The target was a SPOR domain-containing protein from Xanthomonadaceae, a member of a family known for binding bacterial peptidoglycan. The site lay where two helices met a strand and its neighbouring loops, offering aromatic side chains, arginines and exposed backbone.

Target sequence: MGILLQVASFASRENANRALSQLASAGIVGASVSDIVSGGRTLWRLRVAAEDHGRATELASRIAGLGFGRPQIVKD

Starting nanobody: EVQLQASGGGFVQPGGSLRLSCAASGYTLSNYNVGWFRQAPGKEREFVSAIRSSDSDTTYYADSVKGRFTISRDNSKNTVYLQMNSLRAEDTATYYCAPIWKVNPDNPLDFVDYWGQGTQVTVSS

Predicted starting complex, target first:
């Protein structure tokens, strides 16, 4: 299962998919978008899986370096 | 509710100062880029300033506000600020803060996911 990083939460599905595509174009694999209902609204969470903490740290730095927010480790 | 709210607007004389605050519920702002934008009556919404997430806290400013406005972040209060000094009549606008999911200085508005309510700043003699 590894480590799960959350890059961002979006109000717009279109923007979540745009962000996913940009990560993929930068060679970042293992990204996905999943929905959740929060306070009566649907949010789209952009997340990336990493094999371990070392890979997660590298991946978080790469994603932030592309101009995204800093990903945080999530535990669902 | 997951939203950023801008506050701290008001009436001020030319040359005066104001500090705007951007607070969030449901967001940990240290993980997000945060931008300030403004819209004057009859004009399009424009970029003012941004601060990156990350340890660097890299900042960006529109040319029209450089040297007068300062963006900053206080992670312990989950708040981003815009300190506006040397205000001029042309700074009159509704000011908005918003999460920017990717910082791109060439197209900063294109990466705003959601707009909240703004705060009015009026600079008048």
């Amino acid at each position: 299962m590894g480590i799960l990083l959350q890059v961002a939460s979006f109000a717009s599905r279109e923007n979540a998919n745009r962000a996913l595509s940009q990560l993929a174009s930068a060679g970042i694999v293992g990204a996905s978008v999943s929905d959740i209902v929060s306070g009566g609204r649907t949010l789209w969470r952009l997340r990336v899986a990493a094999e371990d903490h070392g890979r997660a740290t590298e991946l978080a730095s790469r994603i932030a370096g592309l101009g995204f927010g800093r990903p945080q480790i999530v535990k669902d | 509710e997951v939203q950023l709210q801008a506050s701290g607007g008001g009436f001020v004389q030319p040359g005066g100062s104001l500090r705007l605050s951007c607070a969030a519920s449901g967001y940990t702002l240290s993980n997000y880029n945060v931008g300030w934008f403004r819209q004057a009556p009859g004009k399009e919404r424009e970029f003012v300033s941004a601060i990156r997430s990350s340890d660097s806290d890299t900042t960006y400013y529109a040319d029209s506000v450089k040297g007068r406005f300062t963006i900053s972040r206080d992670n312990s209060k989950n708040t981003v600020y815009l300190q506006m000094n040397s205000l001029r009549a042309e700074d009159t606008a509704t000011y908005y803060c918003a999460p920017i999911w990717k910082v791109n200085p060439d197209n900063p508005l294109d990466f705003v996911d959601y707009w909240g309510q703004g705060t009015q700043v009026t600079v008048s003699s």

Numbering runs sequentially along each chain, not by an antibody scheme. All structures and binding effects here were computed and should not be taken as experimental findings.

At the start, the binder's CDR1 and CDR2 ran along the target's G67–R70 loop, while CDR3 reached from that loop across to target F10 and the helix bearing N15 and R18. Each round was compared with the working design, the best so far, and only improvements were carried forward.

## Round 1: V103F

V103F gave a large gain in predicted affinity and became the working design. This CDR3 residue kept its backbone hydrogen bond to target G67, and binder R52 gained one to the backbone of target F68. The ring made no steady contact of its own, so the contacts left the size of the gain unexplained.

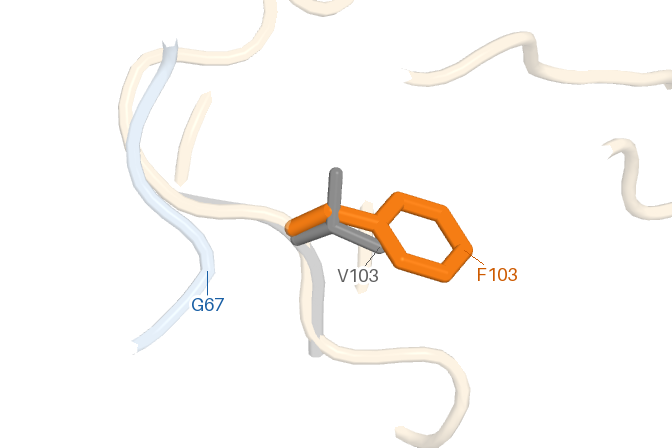
V103F near target G67, with the old side chain gray, the new one orange and target residues blue. These views use one predicted model apiece and draw its polar contacts as dashes; the text follows the consensus of the predictions, so the two can differ.

## Round 2: Y32S and D55Y

On this prediction, Y32S with D55Y weakened binding. In CDR1, Y32 had only grazed target G69, and serine made no lasting contact. In CDR2, tyrosine lay against target R70 but could not replace the salt bridge from D55. Binder N31 also lost its backbone bond to that arginine, so a looser hold there was a plausible cause.

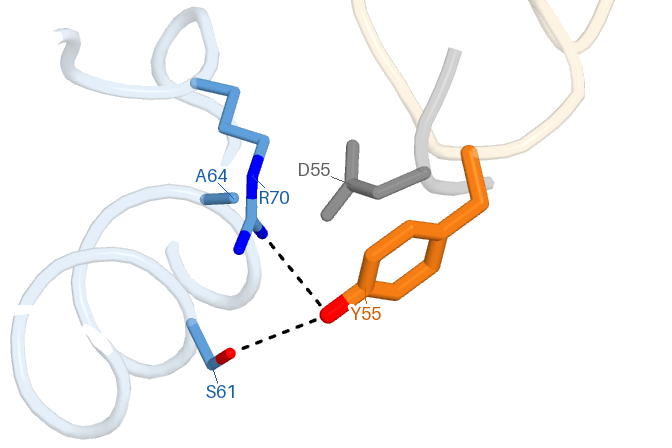
D55Y with target S61, A64 and R70.

## Round 3: R52M and D113F

R52M with D113F was expected to lower affinity sharply, and the model could not place the binder reliably. R52 in CDR2 had hydrogen-bonded to the backbone of target A64 and F68; D113 in CDR3 had bonded to target N15 and the backbone of A11 and S12. Neither hydrophobic replacement could do that work.

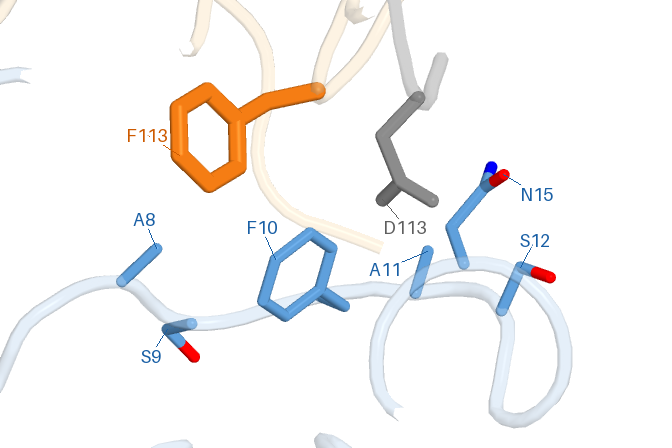
D113F laid onto the earlier pose, with target F10, A11, S12 and N15.

## Round 4: S53L

With S53L, the binder was predicted to bind far worse. This CDR2 serine had just brushed target G69 and R70. Leucine gained a backbone hydrogen bond to R70, but binder N31 lost its own, and binder R52 lost its bond to target F68. The extra bulk probably disturbed the fit against the loop.

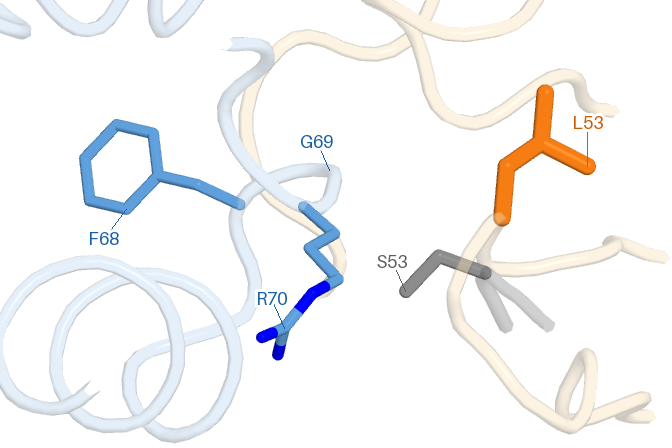
S53L with target F68, G69 and R70.

## Round 5: K102L and Y114H

When the binder took on K102L and Y114H in CDR3, the result was a predicted improvement, and both entered the working design. Leucine gave up the lysine's hydrogen bond to target Q22 but still rested against Q22, G67 and F68, a patch that plausibly suited a nonpolar side chain. H114, like the tyrosine, scarcely reached target A11. The gain came despite binder R52 losing its bond to target F68, and neither mutation could be credited alone.

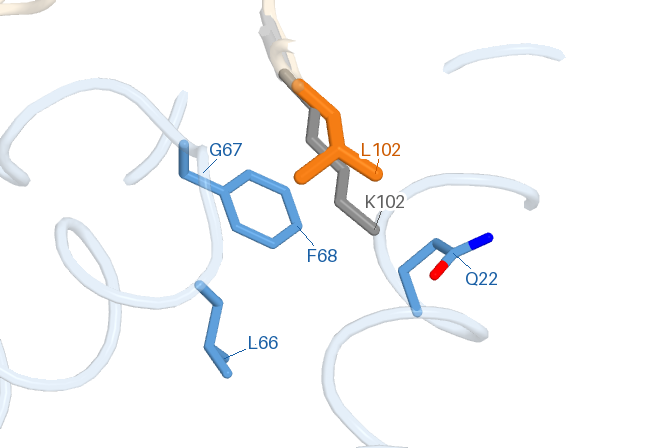
K102L with target Q22, L66, G67 and F68.

## Round 6: D110G

D110G brought a large loss of predicted affinity. The CDR3 aspartate had held target R18 through a salt bridge and a backbone hydrogen bond, and glycine kept neither. The pose shifted: binder N31 moved from target R70 and Q72 toward A64, F68 and G69, and binder N33 let go of target G67. The charge pair had apparently helped to position the whole binder.

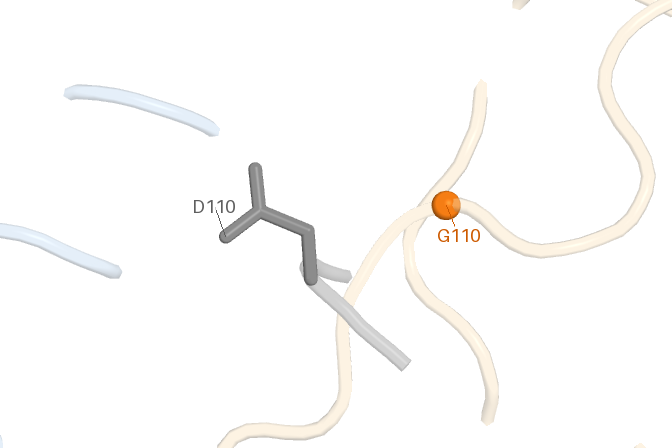
D110G, with the old binder laid onto the new pose and no target residue near enough to draw.

## Round 7: Y32H and W101F

By the model's estimate, Y32H with W101F made binding weaker. Histidine traded the hydrogen bond Y32 now made to target Q72 for contact with A8 and a bond to the backbone of S9. In CDR3, phenylalanine still met target F10, N15, R18 and A19 but no longer reached F68, suggesting that spanning this surface took the larger indole. Binder D110 also lost its salt bridge.

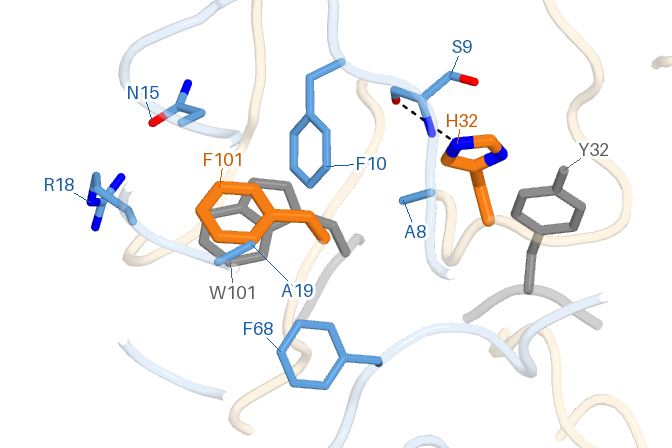
W101F and Y32H with target A8, S9, F10, R18 and F68.

## Round 8: S53L and L102A

S53L with L102A was expected to cut affinity steeply, and no dependable pose emerged. Alanine was probably too short to cover target Q22, G67 and F68 as L102 had. S53L had already been costly alone, however, so the alanine's share was uncertain.

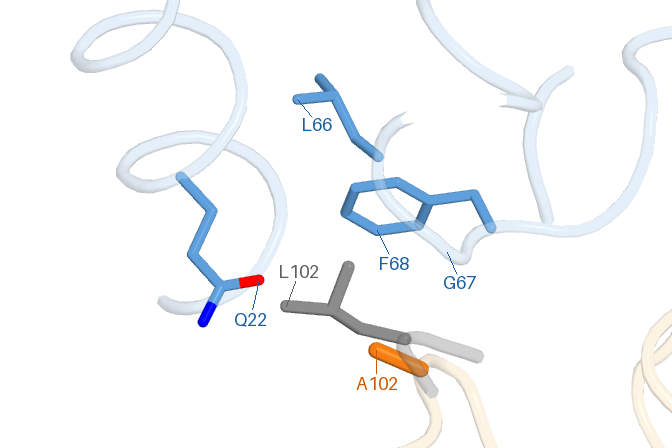
L102A with target Q22, L66, G67 and F68.

## Round 9: N33G and F103Y

Carrying N33G and F103Y, the binder was modelled as binding much worse, with its placement unresolved. Both positions had hydrogen-bonded to the backbone of target G67. Glycine removed the CDR1 amide responsible for one bond, while tyrosine added a hydroxyl to the CDR3 ring; their effects could not be separated.

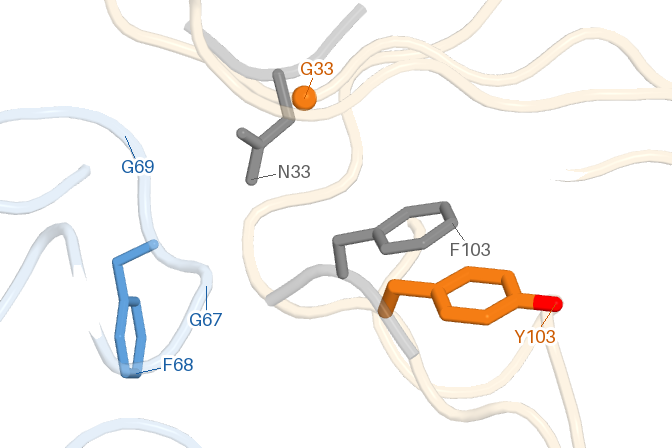
N33G and F103Y with target G67, F68 and G69.

## Round 10: F103I and F111L

Putting F103I and F111L into CDR3 resulted in a large predicted loss of binding and no trustworthy pose. F103 had bonded to target G67 through backbone alone, and F111 had only skimmed target R18. Such contacts explained little, though the rings may have supported the shape of CDR3.

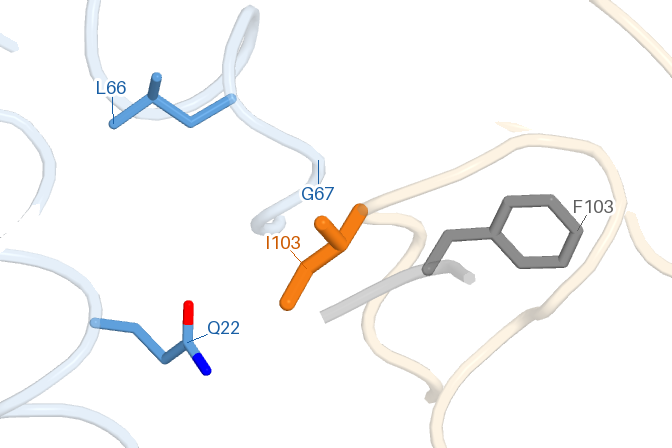
F103I laid onto the earlier pose, with target Q22, L66 and G67.

## Round 11: N33D and S53G

For N33D with S53G, predicted affinity fell steeply and the binding mode was uncertain. Aspartate matches asparagine in size but cannot donate a hydrogen bond to a backbone carbonyl, the likely role of N33 at target G67. Glycine removed a side chain lying lightly against target F68–R70 and may also have loosened CDR2.

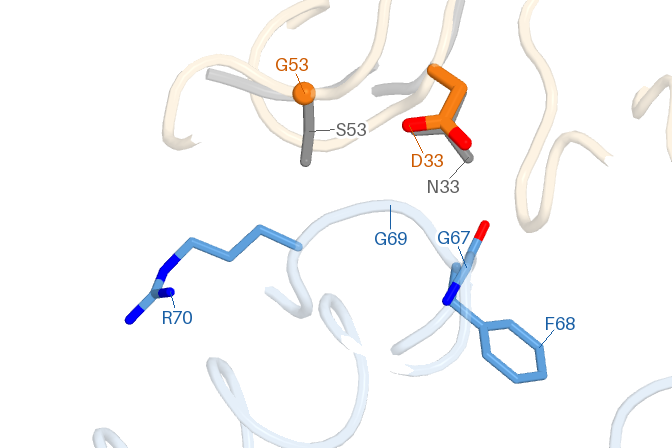
N33D and S53G laid onto the earlier pose, with target G67–R70.

## Round 12: N33D and L102M

In this calculation, N33D with L102M made binding far weaker, again without a reliable pose. Methionine remained nonpolar, a modest change beside target Q22, G67 and F68. Suspicion therefore fell on the aspartate facing target G67, although it was never tested alone.

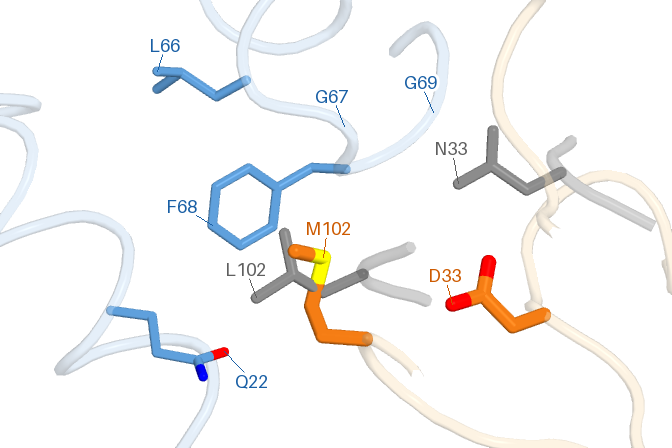
L102M and N33D with target Q22, G67, F68 and G69.

## Round 13: N31R and F103Y

N31R with F103Y was expected to reduce affinity greatly. The CDR1 arginine kept the backbone bond to target R70 and added a bond to the backbone of P71, but brought a like charge close to R70, probably a repulsive pairing. Y103 retained its bond to target G67. Meanwhile binder W101 slid from target R18, A19 and F68 toward A8 and S9.

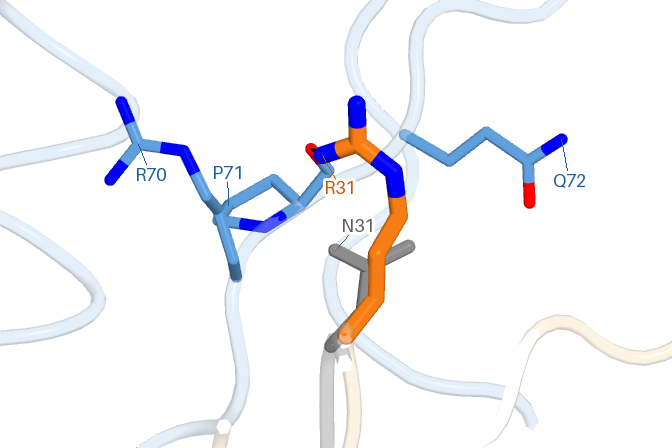
N31R with target R70, P71 and Q72.

## Round 14: N33L

With N33L alone, predicted binding was far worse. Leucine leaned against target F68 but could not hydrogen-bond to G67, and binder N31 and D55 lost their bonds to target R70. This suggested that the amide kept the binder aligned with the loop, consistent with the losses accompanying glycine and aspartate.

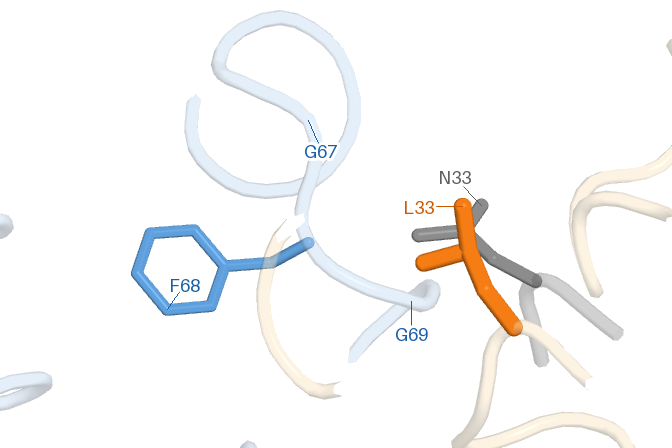
N33L with target G67, F68 and G69.

## Round 15: N33M and L102Y

Were the binder to adopt N33M and L102Y, the predicted result would be a large loss of binding. Methionine, like leucine, exchanged the bond to target G67 for contact with F68. Y102 kept the contacts of L102 and added a hydrogen bond to the backbone of target L66, but any benefit evidently fell short.

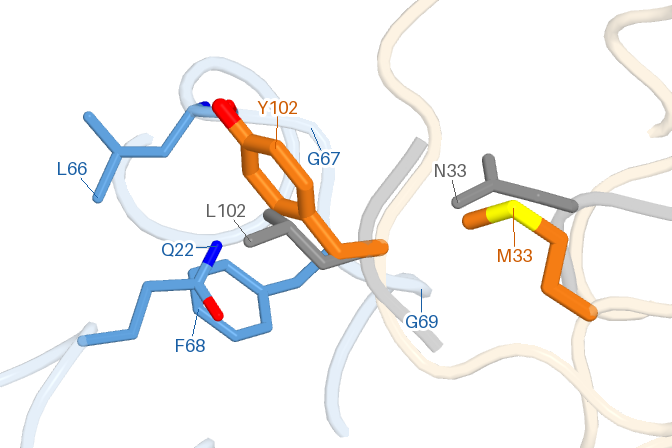
L102Y and N33M with target Q22, L66, G67 and F68.

## Round 16: F103T and D113K

F103T with D113K produced a steep drop in predicted affinity and left the pose undetermined. Threonine removed the ring beside target G67. Lysine put a long, positive side chain where aspartate had bonded to target A11, S12 and N15, a site that seemed to need acceptors.

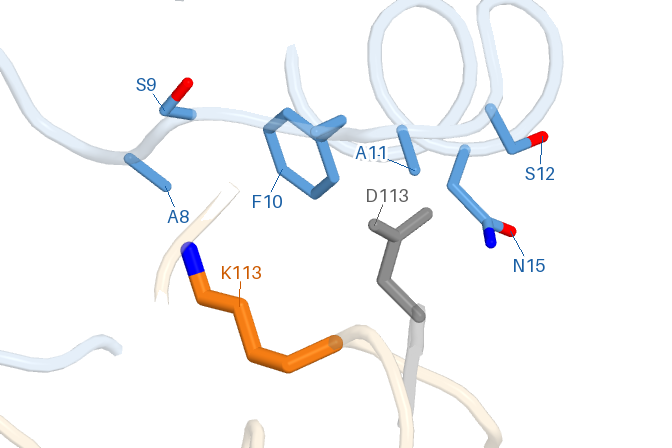
D113K laid onto the earlier pose, with target F10, A11, S12 and N15.

## Round 17: D113N

On this prediction, D113N made binding much weaker, and the binder could not be placed with confidence. Asparagine preserved the size but lost the charge and one acceptor oxygen. Target A11, S12 and N15 probably offered a cluster of donors suited to a carboxylate, which also fitted the phenylalanine and lysine results.

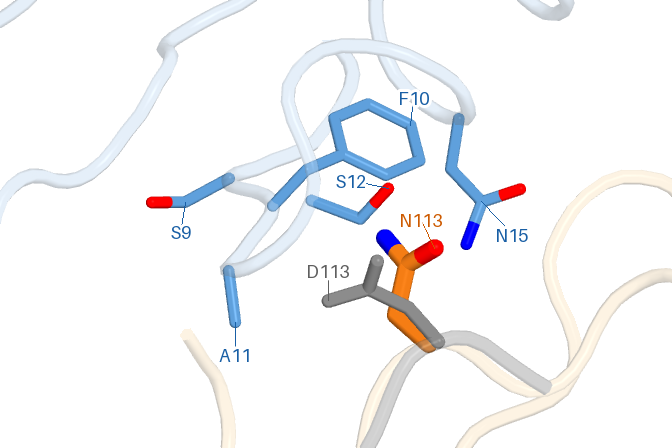
D113N laid onto the earlier pose, with target F10, A11, S12 and N15.

## What the target wanted

The best design came from round 5 and carried V103F, K102L and Y114H. Its predicted binding was far better than that of the start, and its interface was modelled with confidence.

Final sequence: EVQLQASGGGFVQPGGSLRLSCAASGYTLSNYNVGWFRQAPGKEREFVSAIRSSDSDTTYYADSVKGRFTISRDNSKNTVYLQMNSLRAEDTATYYCAPIWLFNPDNPLDFVDHWGQGTQVTVSS

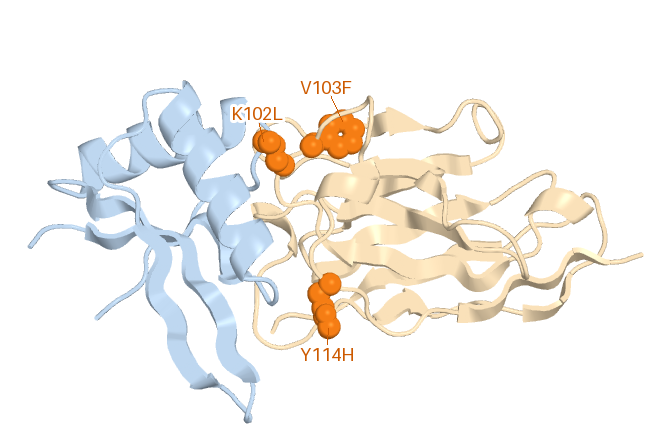
The final complex, target pale blue and binder pale orange, with side chains differing from the start as orange spheres.

The predictions favored aspartate at binder position 113 for target A11, S12 and N15, aspartate at 110 for target R18, and asparagine at 33 for the backbone of target G67. They favored phenylalanine at 103 and a small serine at 53. On evidence from paired mutations only, they also favored tryptophan at 101 between target F10 and F68, leucine at 102, arginine at 52 and aspartate at 55 opposite target R70.

They argued against bulk at binder position 53, removing the charge at 110 or 113, trading the amide at 33 for hydrophobic contact and, less directly, placing a positive charge beside target R70.